# Editing a minibinder against a phage helix-turn-helix protein

The target is an HTH_XRE domain-containing protein from an uncultured Caudovirales phage, or possibly one domain of it.

Target sequence: METTTQAAIRVIREKAERSGFTLSDVAYAAGVDKAQVSRWSTGKVTPLYSAVIKLQEACDALVEVRLAQLQKEREQ

The binder, 92 residues long, starts as: SDEELRELYHRFLREAKRDPSSPEVRRLAERLARRLLAEVGDPEVALAAFRIGFRSALADHPEVRRDPRRVAEARRVFRSVLEDVAARRAAQ

Backbone model:
Amino acid sequence: METTTQAAIRVIREKAERSGFTLSDVAYAAGVDKAQVSRWSTGKVTPLYSAVIKLQEACDALVEVRLAQLQKEREQ
Amino acid sequence: SDEELRELYHRFLREAKRDPSSPEVRRLAERLARRLLAEVGDPEVALAAFRIGFRSALADHPEVRRDPRRVAEARRVFRSVLEDVAARRAAQ
């Protein structure tokens, strides 16, 4: 059974993947060790809420960067 | 190290407070860009990482944070420099 934290990380991963980024990319942008994020996603370790917030912010930044790049390319 | 990178963000913000278009801001932006690209390679991931680190450092620079034009210009300068550094690395 998936915990609330595992679900949040899965949603983050799915959002990043729709823009072509991996969860590892999200972890790096957030300044979080990717092995640690893997342990959180499988439920082996429960992260602090603040760590999940950092992952969400990083995911949003990646998506925003990708959208801005695509818009720039359309205008050229 | 993380401490060196954090220090670069603060130096970048101190110089951006004076003049975000200055040669010194561009030089610090280049150091940040090279440091981030050395670890990930992907400029989009590096730019996202910059946005997070820059935002975190802004908490200690309220004069810059409260000036949206200065914040936007500093971010634009970094993005421009990052694109240049990435292009030079790809050409090698």

The site on the target comprises loop residue F21 and two helical stretches, D25 to A30 and K54 to K72. All structures and binding effects described here are computed predictions, not measurements. Each step edits the incumbent, the best design so far, and is compared with it.

## 1. I52Y

What does I52Y do in binder helix 3? The variant is predicted to bind much more weakly and is dropped. I52 rests against target E57 and A58, whereas with tyrosine the binder cannot be placed reliably. The ring is probably too large for this space.

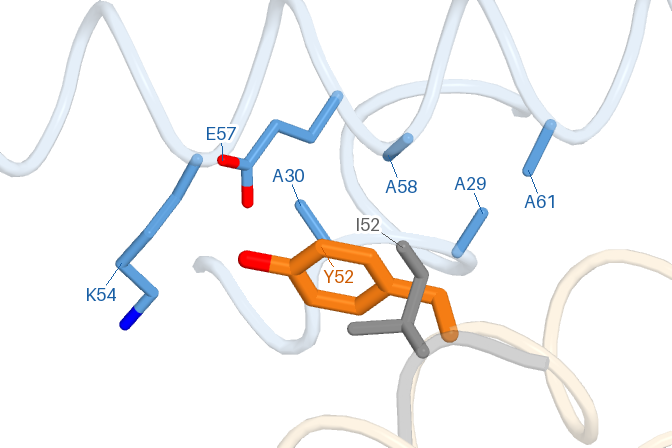
I52Y near target E57 and A58, with the old side chain gray, the new one orange and target residues blue. Each close-up shows one of several predicted models, with close polar atoms joined by dashes; a bond that most other predictions lack is treated as absent in the text.

## 2. V40W/R55H

How does V40W/R55H fare? Its predicted effect is strongly negative, so the incumbent stays. Loop residue V40 lies against target Y28, and R55 in helix 3 grazes target E57. The variant's position is uncertain. Tryptophan may crowd Y28, but either edit could be responsible.

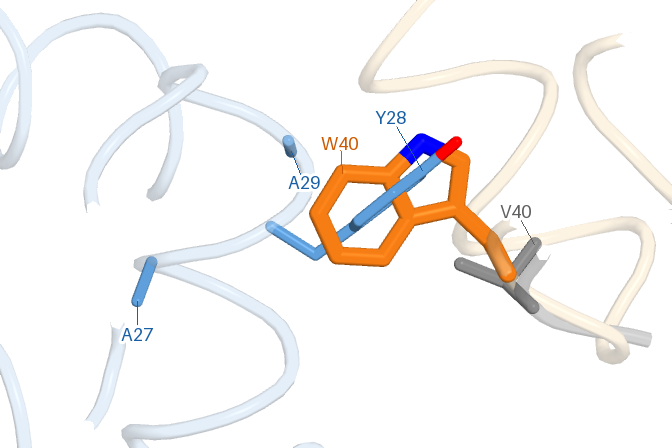
V40W beside target Y28, with the variant laid onto the earlier pose.

## 3. L36E

What follows from L36E in helix 2? The design is predicted to bind more tightly and becomes the incumbent. Leucine only brushes target Y28, while glutamate hydrogen-bonds to it, including through a backbone contact. Binder E39 loses its own hydrogen bond to Y28, so position 36 seems the better place for a polar partner.

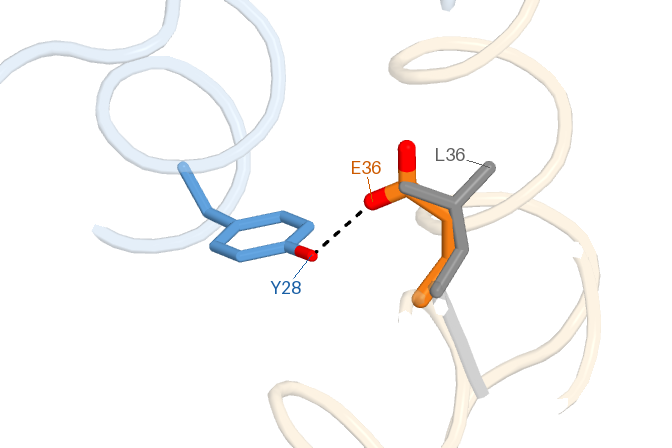
L36E beside target Y28.

## 4. R51H/R79Y

What about R51H/R79Y, in helices 3 and 5? The pair is predicted to be very damaging and is discarded. R51 forms a salt bridge with target E64, but the shorter, mostly neutral histidine only skims target V65. Y79 removes a positive charge near target K72 without making a lasting contact. The lost bridge may outweigh that relief, though the edits are not separated.

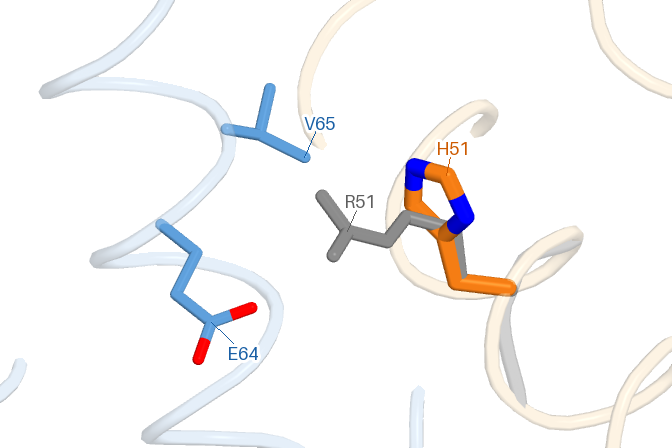
R51H near target E64 and V65.

## 5. A48H

How does helix 3 respond to A48H? Predicted binding is far weaker, and alanine stays. Its methyl group nestles against target A61 and L62. Histidine yields no dependable arrangement of the complex, which suggests that a polar ring does not fit this close, nonpolar contact.

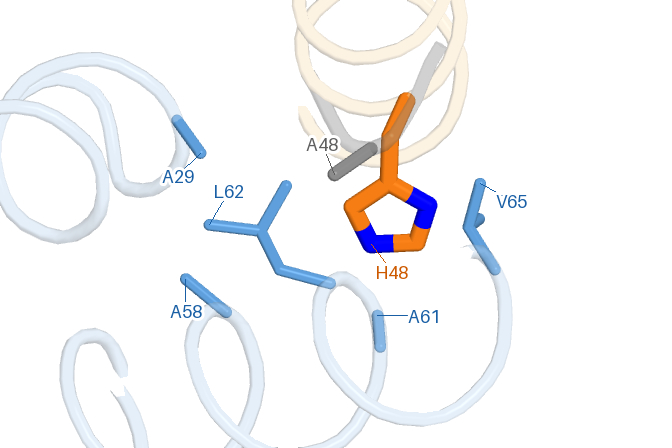
A48H near target A61 and L62.

## 6. E36W/R55Q

What is the effect of E36W/R55Q? It is predicted to be strongly negative, and neither edit is kept. In this incumbent, E36 hydrogen-bonds to target Y28 and R55 pairs with the charge of target E57. Tryptophan lacks the carboxylate and glutamine the charge, so either could explain why the binder has no well-defined position.

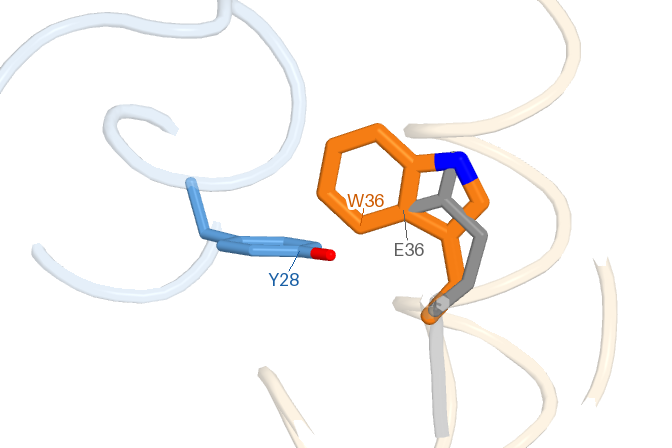
E36W beside target Y28, with the variant laid onto the earlier pose.

## 7. I52V

What happens with I52V? This edit is predicted to be advantageous and is carried forward. Valine keeps isoleucine's contact with target A58 but loses the one with E57. Together with the tyrosine result, this suggests a tight space where a smaller hydrophobic residue seats the helix better.

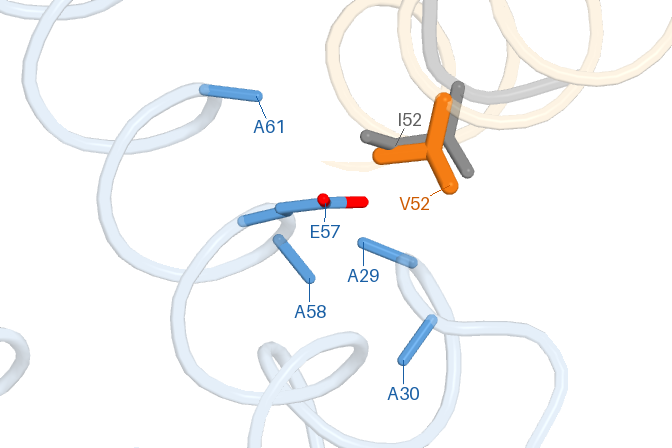
I52V near target E57 and A58.

## 8. V45N

How does V45N in helix 3 compare? It is predicted to bind much more weakly, so valine remains. V45 sits against target F21, D25 and L62, while the asparagine variant cannot be positioned with confidence. The two residues are similar in size, so a polar amide facing the greasy F21 and L62 is the likely problem.

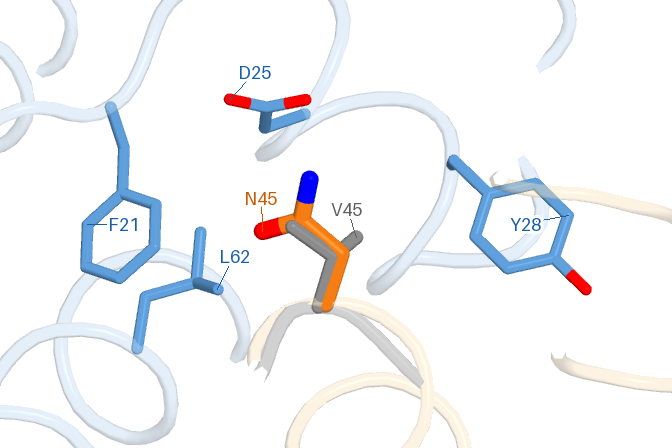
V45N near target F21, D25 and L62, with the variant laid onto the earlier pose.

## 9. L47E/S56E

What does L47E/S56E do in helix 3? The predicted effect is positive, and both edits join the incumbent. E47 still leans on target V65, as leucine does. S56 has no regular partner, whereas E56 reaches target K54 to form a salt bridge. That bridge plausibly explains the gain, although neither edit is tried alone.

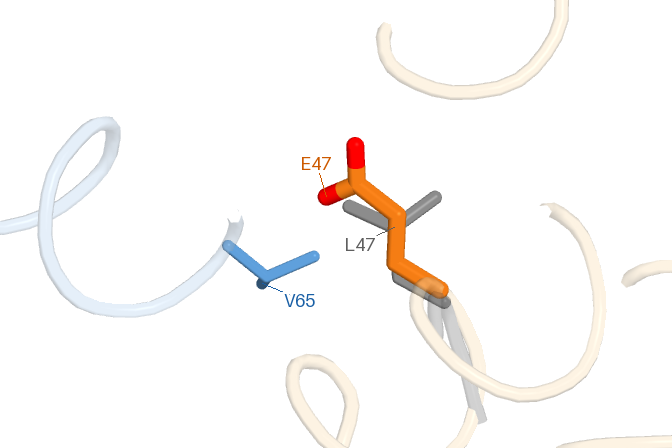
L47E beside target V65.

## 10. E44D/E56L

Where does E44D/E56L, also in helix 3, lead? It leads to far weaker predicted binding and is set aside. Like E44, the shorter D44 touches target F21 and V65 and bridges to R66, but it no longer packs against R66. Uncharged L56 gives up the bridge to target K54. Both losses may contribute.

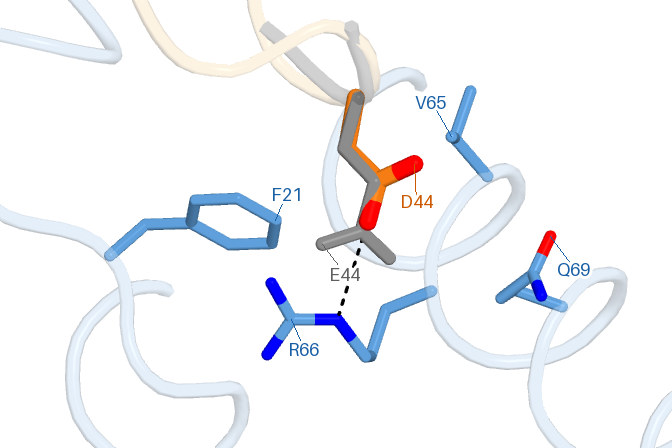
E44D near target F21, V65 and R66.

## 11. E36I/V45H

How about E36I/V45H? The combination is predicted to be severely damaging, leaving the incumbent unchanged. Isoleucine's side chain cannot replace the hydrogen bond from E36 to target Y28, and histidine brings a larger, polar group to the contact between V45 and target F21, D25 and L62. The complex has no trustworthy geometry to show which matters more.

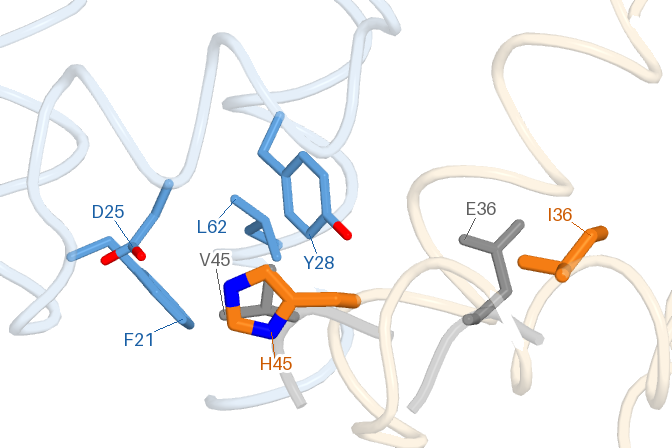
V45H and E36I near target F21, D25, Y28 and L62.

## 12. R79D/E83W

What comes of R79D/E83W in helix 5? The pair is predicted to be tolerated, with about the same binding, and is not adopted. Neither residue at 79 holds on to the target. W83 trades the salt bridge with target K72 for packing against Q69, which binder E44 now touches too. These changes may roughly cancel.

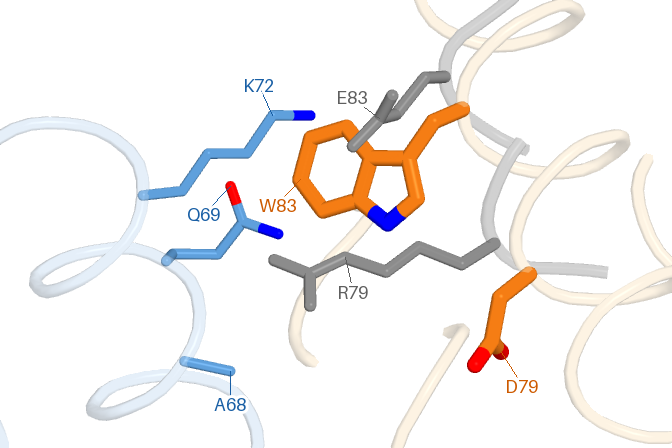
E83W and R79D, with target A68, Q69 and K72.

## 13. V45H/E47W

How does V45H/E47W perform? It is predicted to bind much more weakly and is rejected. V45 loses its place to histidine beside target F21, D25 and L62, and bulky tryptophan replaces E47 beside target V65. The binder's placement becomes unreliable. Histidine is suspect, given asparagine's result at 45, but tryptophan may contribute.

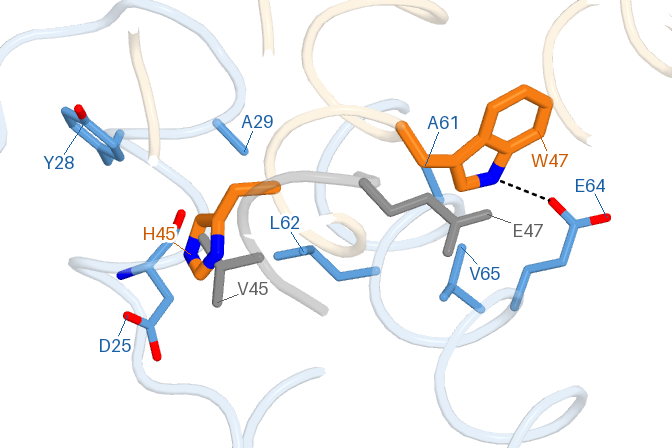
V45H and E47W near target D25, L62 and V65.

## 14. E44D/E83I

What changes with E44D/E83I? The predicted effect is negative, though less so than in step 10, and the incumbent stands. D44 again keeps its bridge to target R66 while losing the packing against it. I83 drops the bridge to target K72 and, unlike tryptophan, finds no substitute contact. The cost cannot be assigned to one edit.

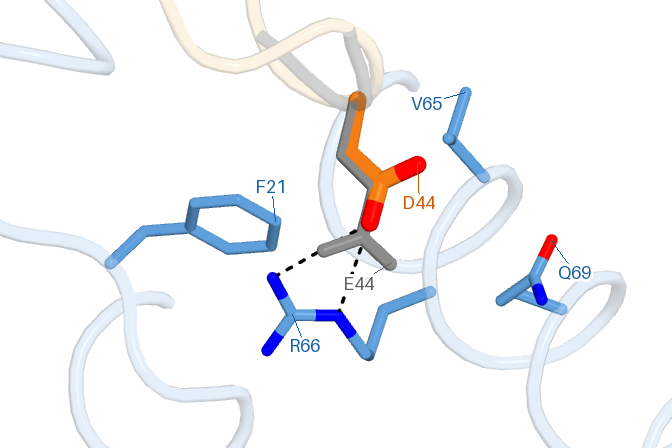
E44D with target F21, V65, R66 and Q69.

## 15. E39L/R55N

What results from E39L/R55N? Predicted binding weakens greatly, so neither edit is retained. E39 in helix 2 lies along target Y28, which leucine hardly reaches. R55 by now only grazes target E57, and asparagine loses even that. These modest contact changes do not fully explain so large an effect.

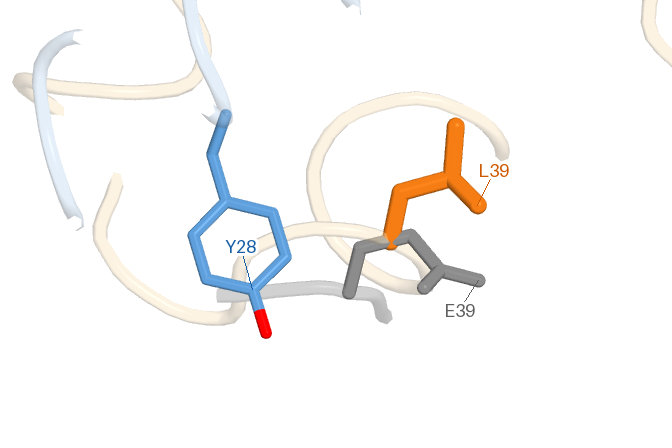
E39L beside target Y28.

## 16. A38G

What does A38G do in helix 2? Predicted binding is essentially unchanged, and the incumbent keeps alanine. Neither residue engages the target consistently, which probably explains the indifference, even though glycine generally favors helices less.

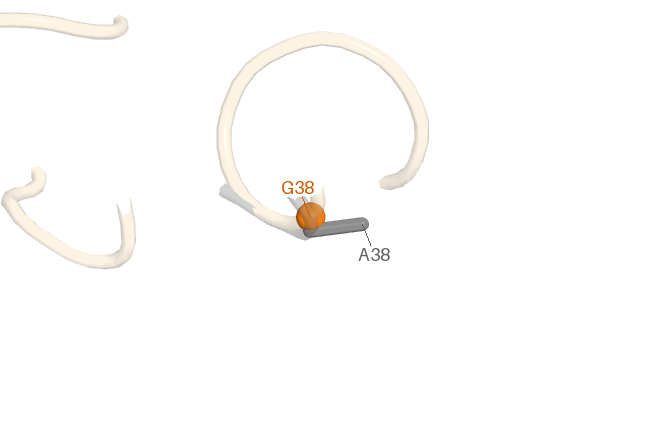
A38G, with no target residue close enough to be drawn.

## 17. A48W/A49M

How does helix 3 take A48W/A49M? The edits are predicted to be highly damaging and are discarded. A48 meets target A61 and L62, and A49 meets target Y28 and A29. With the larger residues, no convincing complex emerges. Both replacements are hydrophobic, so crowding is the likely cause, though A49M is not tested alone.

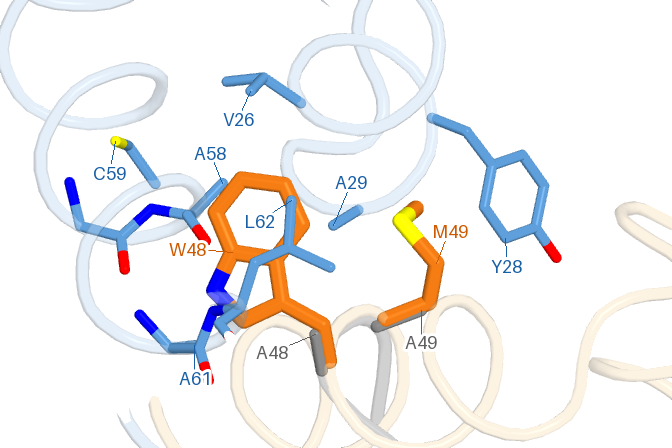
A48W and A49M near target Y28, A29, A61 and L62, with the variant laid onto the earlier pose.

## 18. V40N/E44Q

What happens under V40N/E44Q? The variant is predicted to bind far more weakly and is not kept. Asparagine replaces the nonpolar surface that V40 offers target Y28. Glutamine preserves the length of E44 but lacks the charge to pair with target R66. Either change could account for the binder's uncertain position.

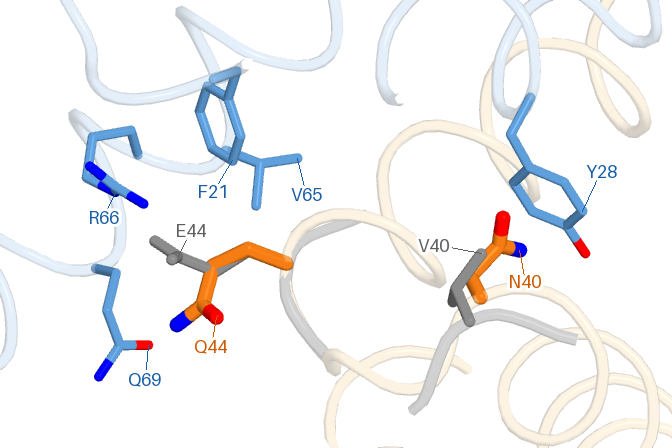
E44Q and V40N near target F21, Y28, V65 and R66, with the variant laid onto the earlier pose.

## 19. L13A/R51M

What does L13A/R51M do? It is predicted to bind more tightly and becomes the incumbent. Position 13, in helix 1, has no lasting target contact before or after. R51 packs against target A61 and V65 and bridges to E64, whereas M51 packs against A61 and E64, and binder R75 takes over the bridge. Unlike histidine in step 4, methionine seems to preserve useful packing while another residue supplies the charge. A contribution from L13A cannot be excluded.

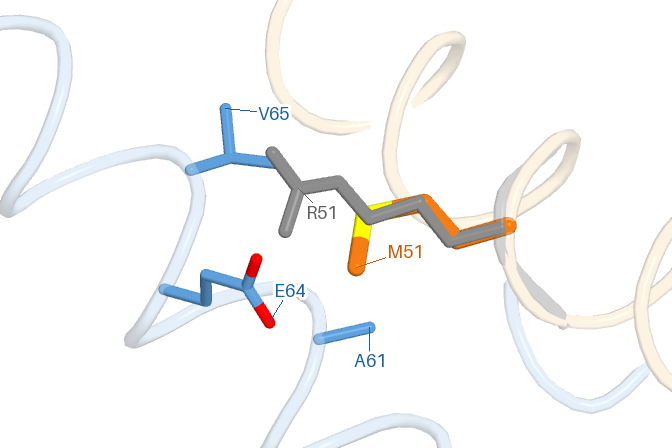
R51M near target A61, E64 and V65.

## What this target wants

The best design carries L13A/L36E/L47E/R51M/I52V/S56E. It is predicted to bind much more tightly than the start, with a confidently modelled interface.

Final sequence: SDEELRELYHRFAREAKRDPSSPEVRRLAERLARRELAEVGDPEVAEAAFMVGFREALADHPEVRRDPRRVAEARRVFRSVLEDVAARRAAQ

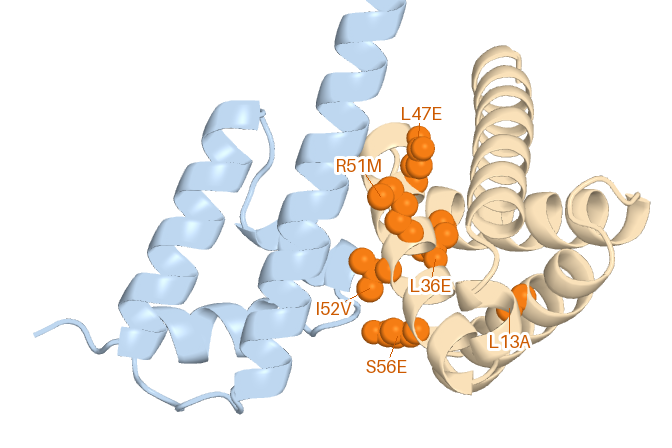
The final complex, with the target pale blue, the binder pale orange and side chains that differ from the start as orange spheres.

The predictions favor small, nonpolar side chains at the center of binder helix 3. V45 faces target F21, D25 and L62; A48 faces A61 and L62; A49 faces Y28 and A29; and V52 faces A29 and A58. Beside them, long, flexible side chains suit binder position 47, against target V65, and position 51, against A61 and E64.

Around target Y28, the favored arrangement is a hydrogen bond from binder E36 with packing from E39 and V40. Complementary charges complete the interface: binder E44 with target R66, E56 with K54, R75 with E64, and E83 with K72. The last appears replaceable by tryptophan packing, at least alongside R79D.

The clearest things to avoid, according to the predictions, are rings at binder positions 48 and 52 and a polar residue at 45. Replacing E36, E39, V40, E44, R55 or E56, or enlarging A49, also calls for caution, although that evidence comes only from paired edits.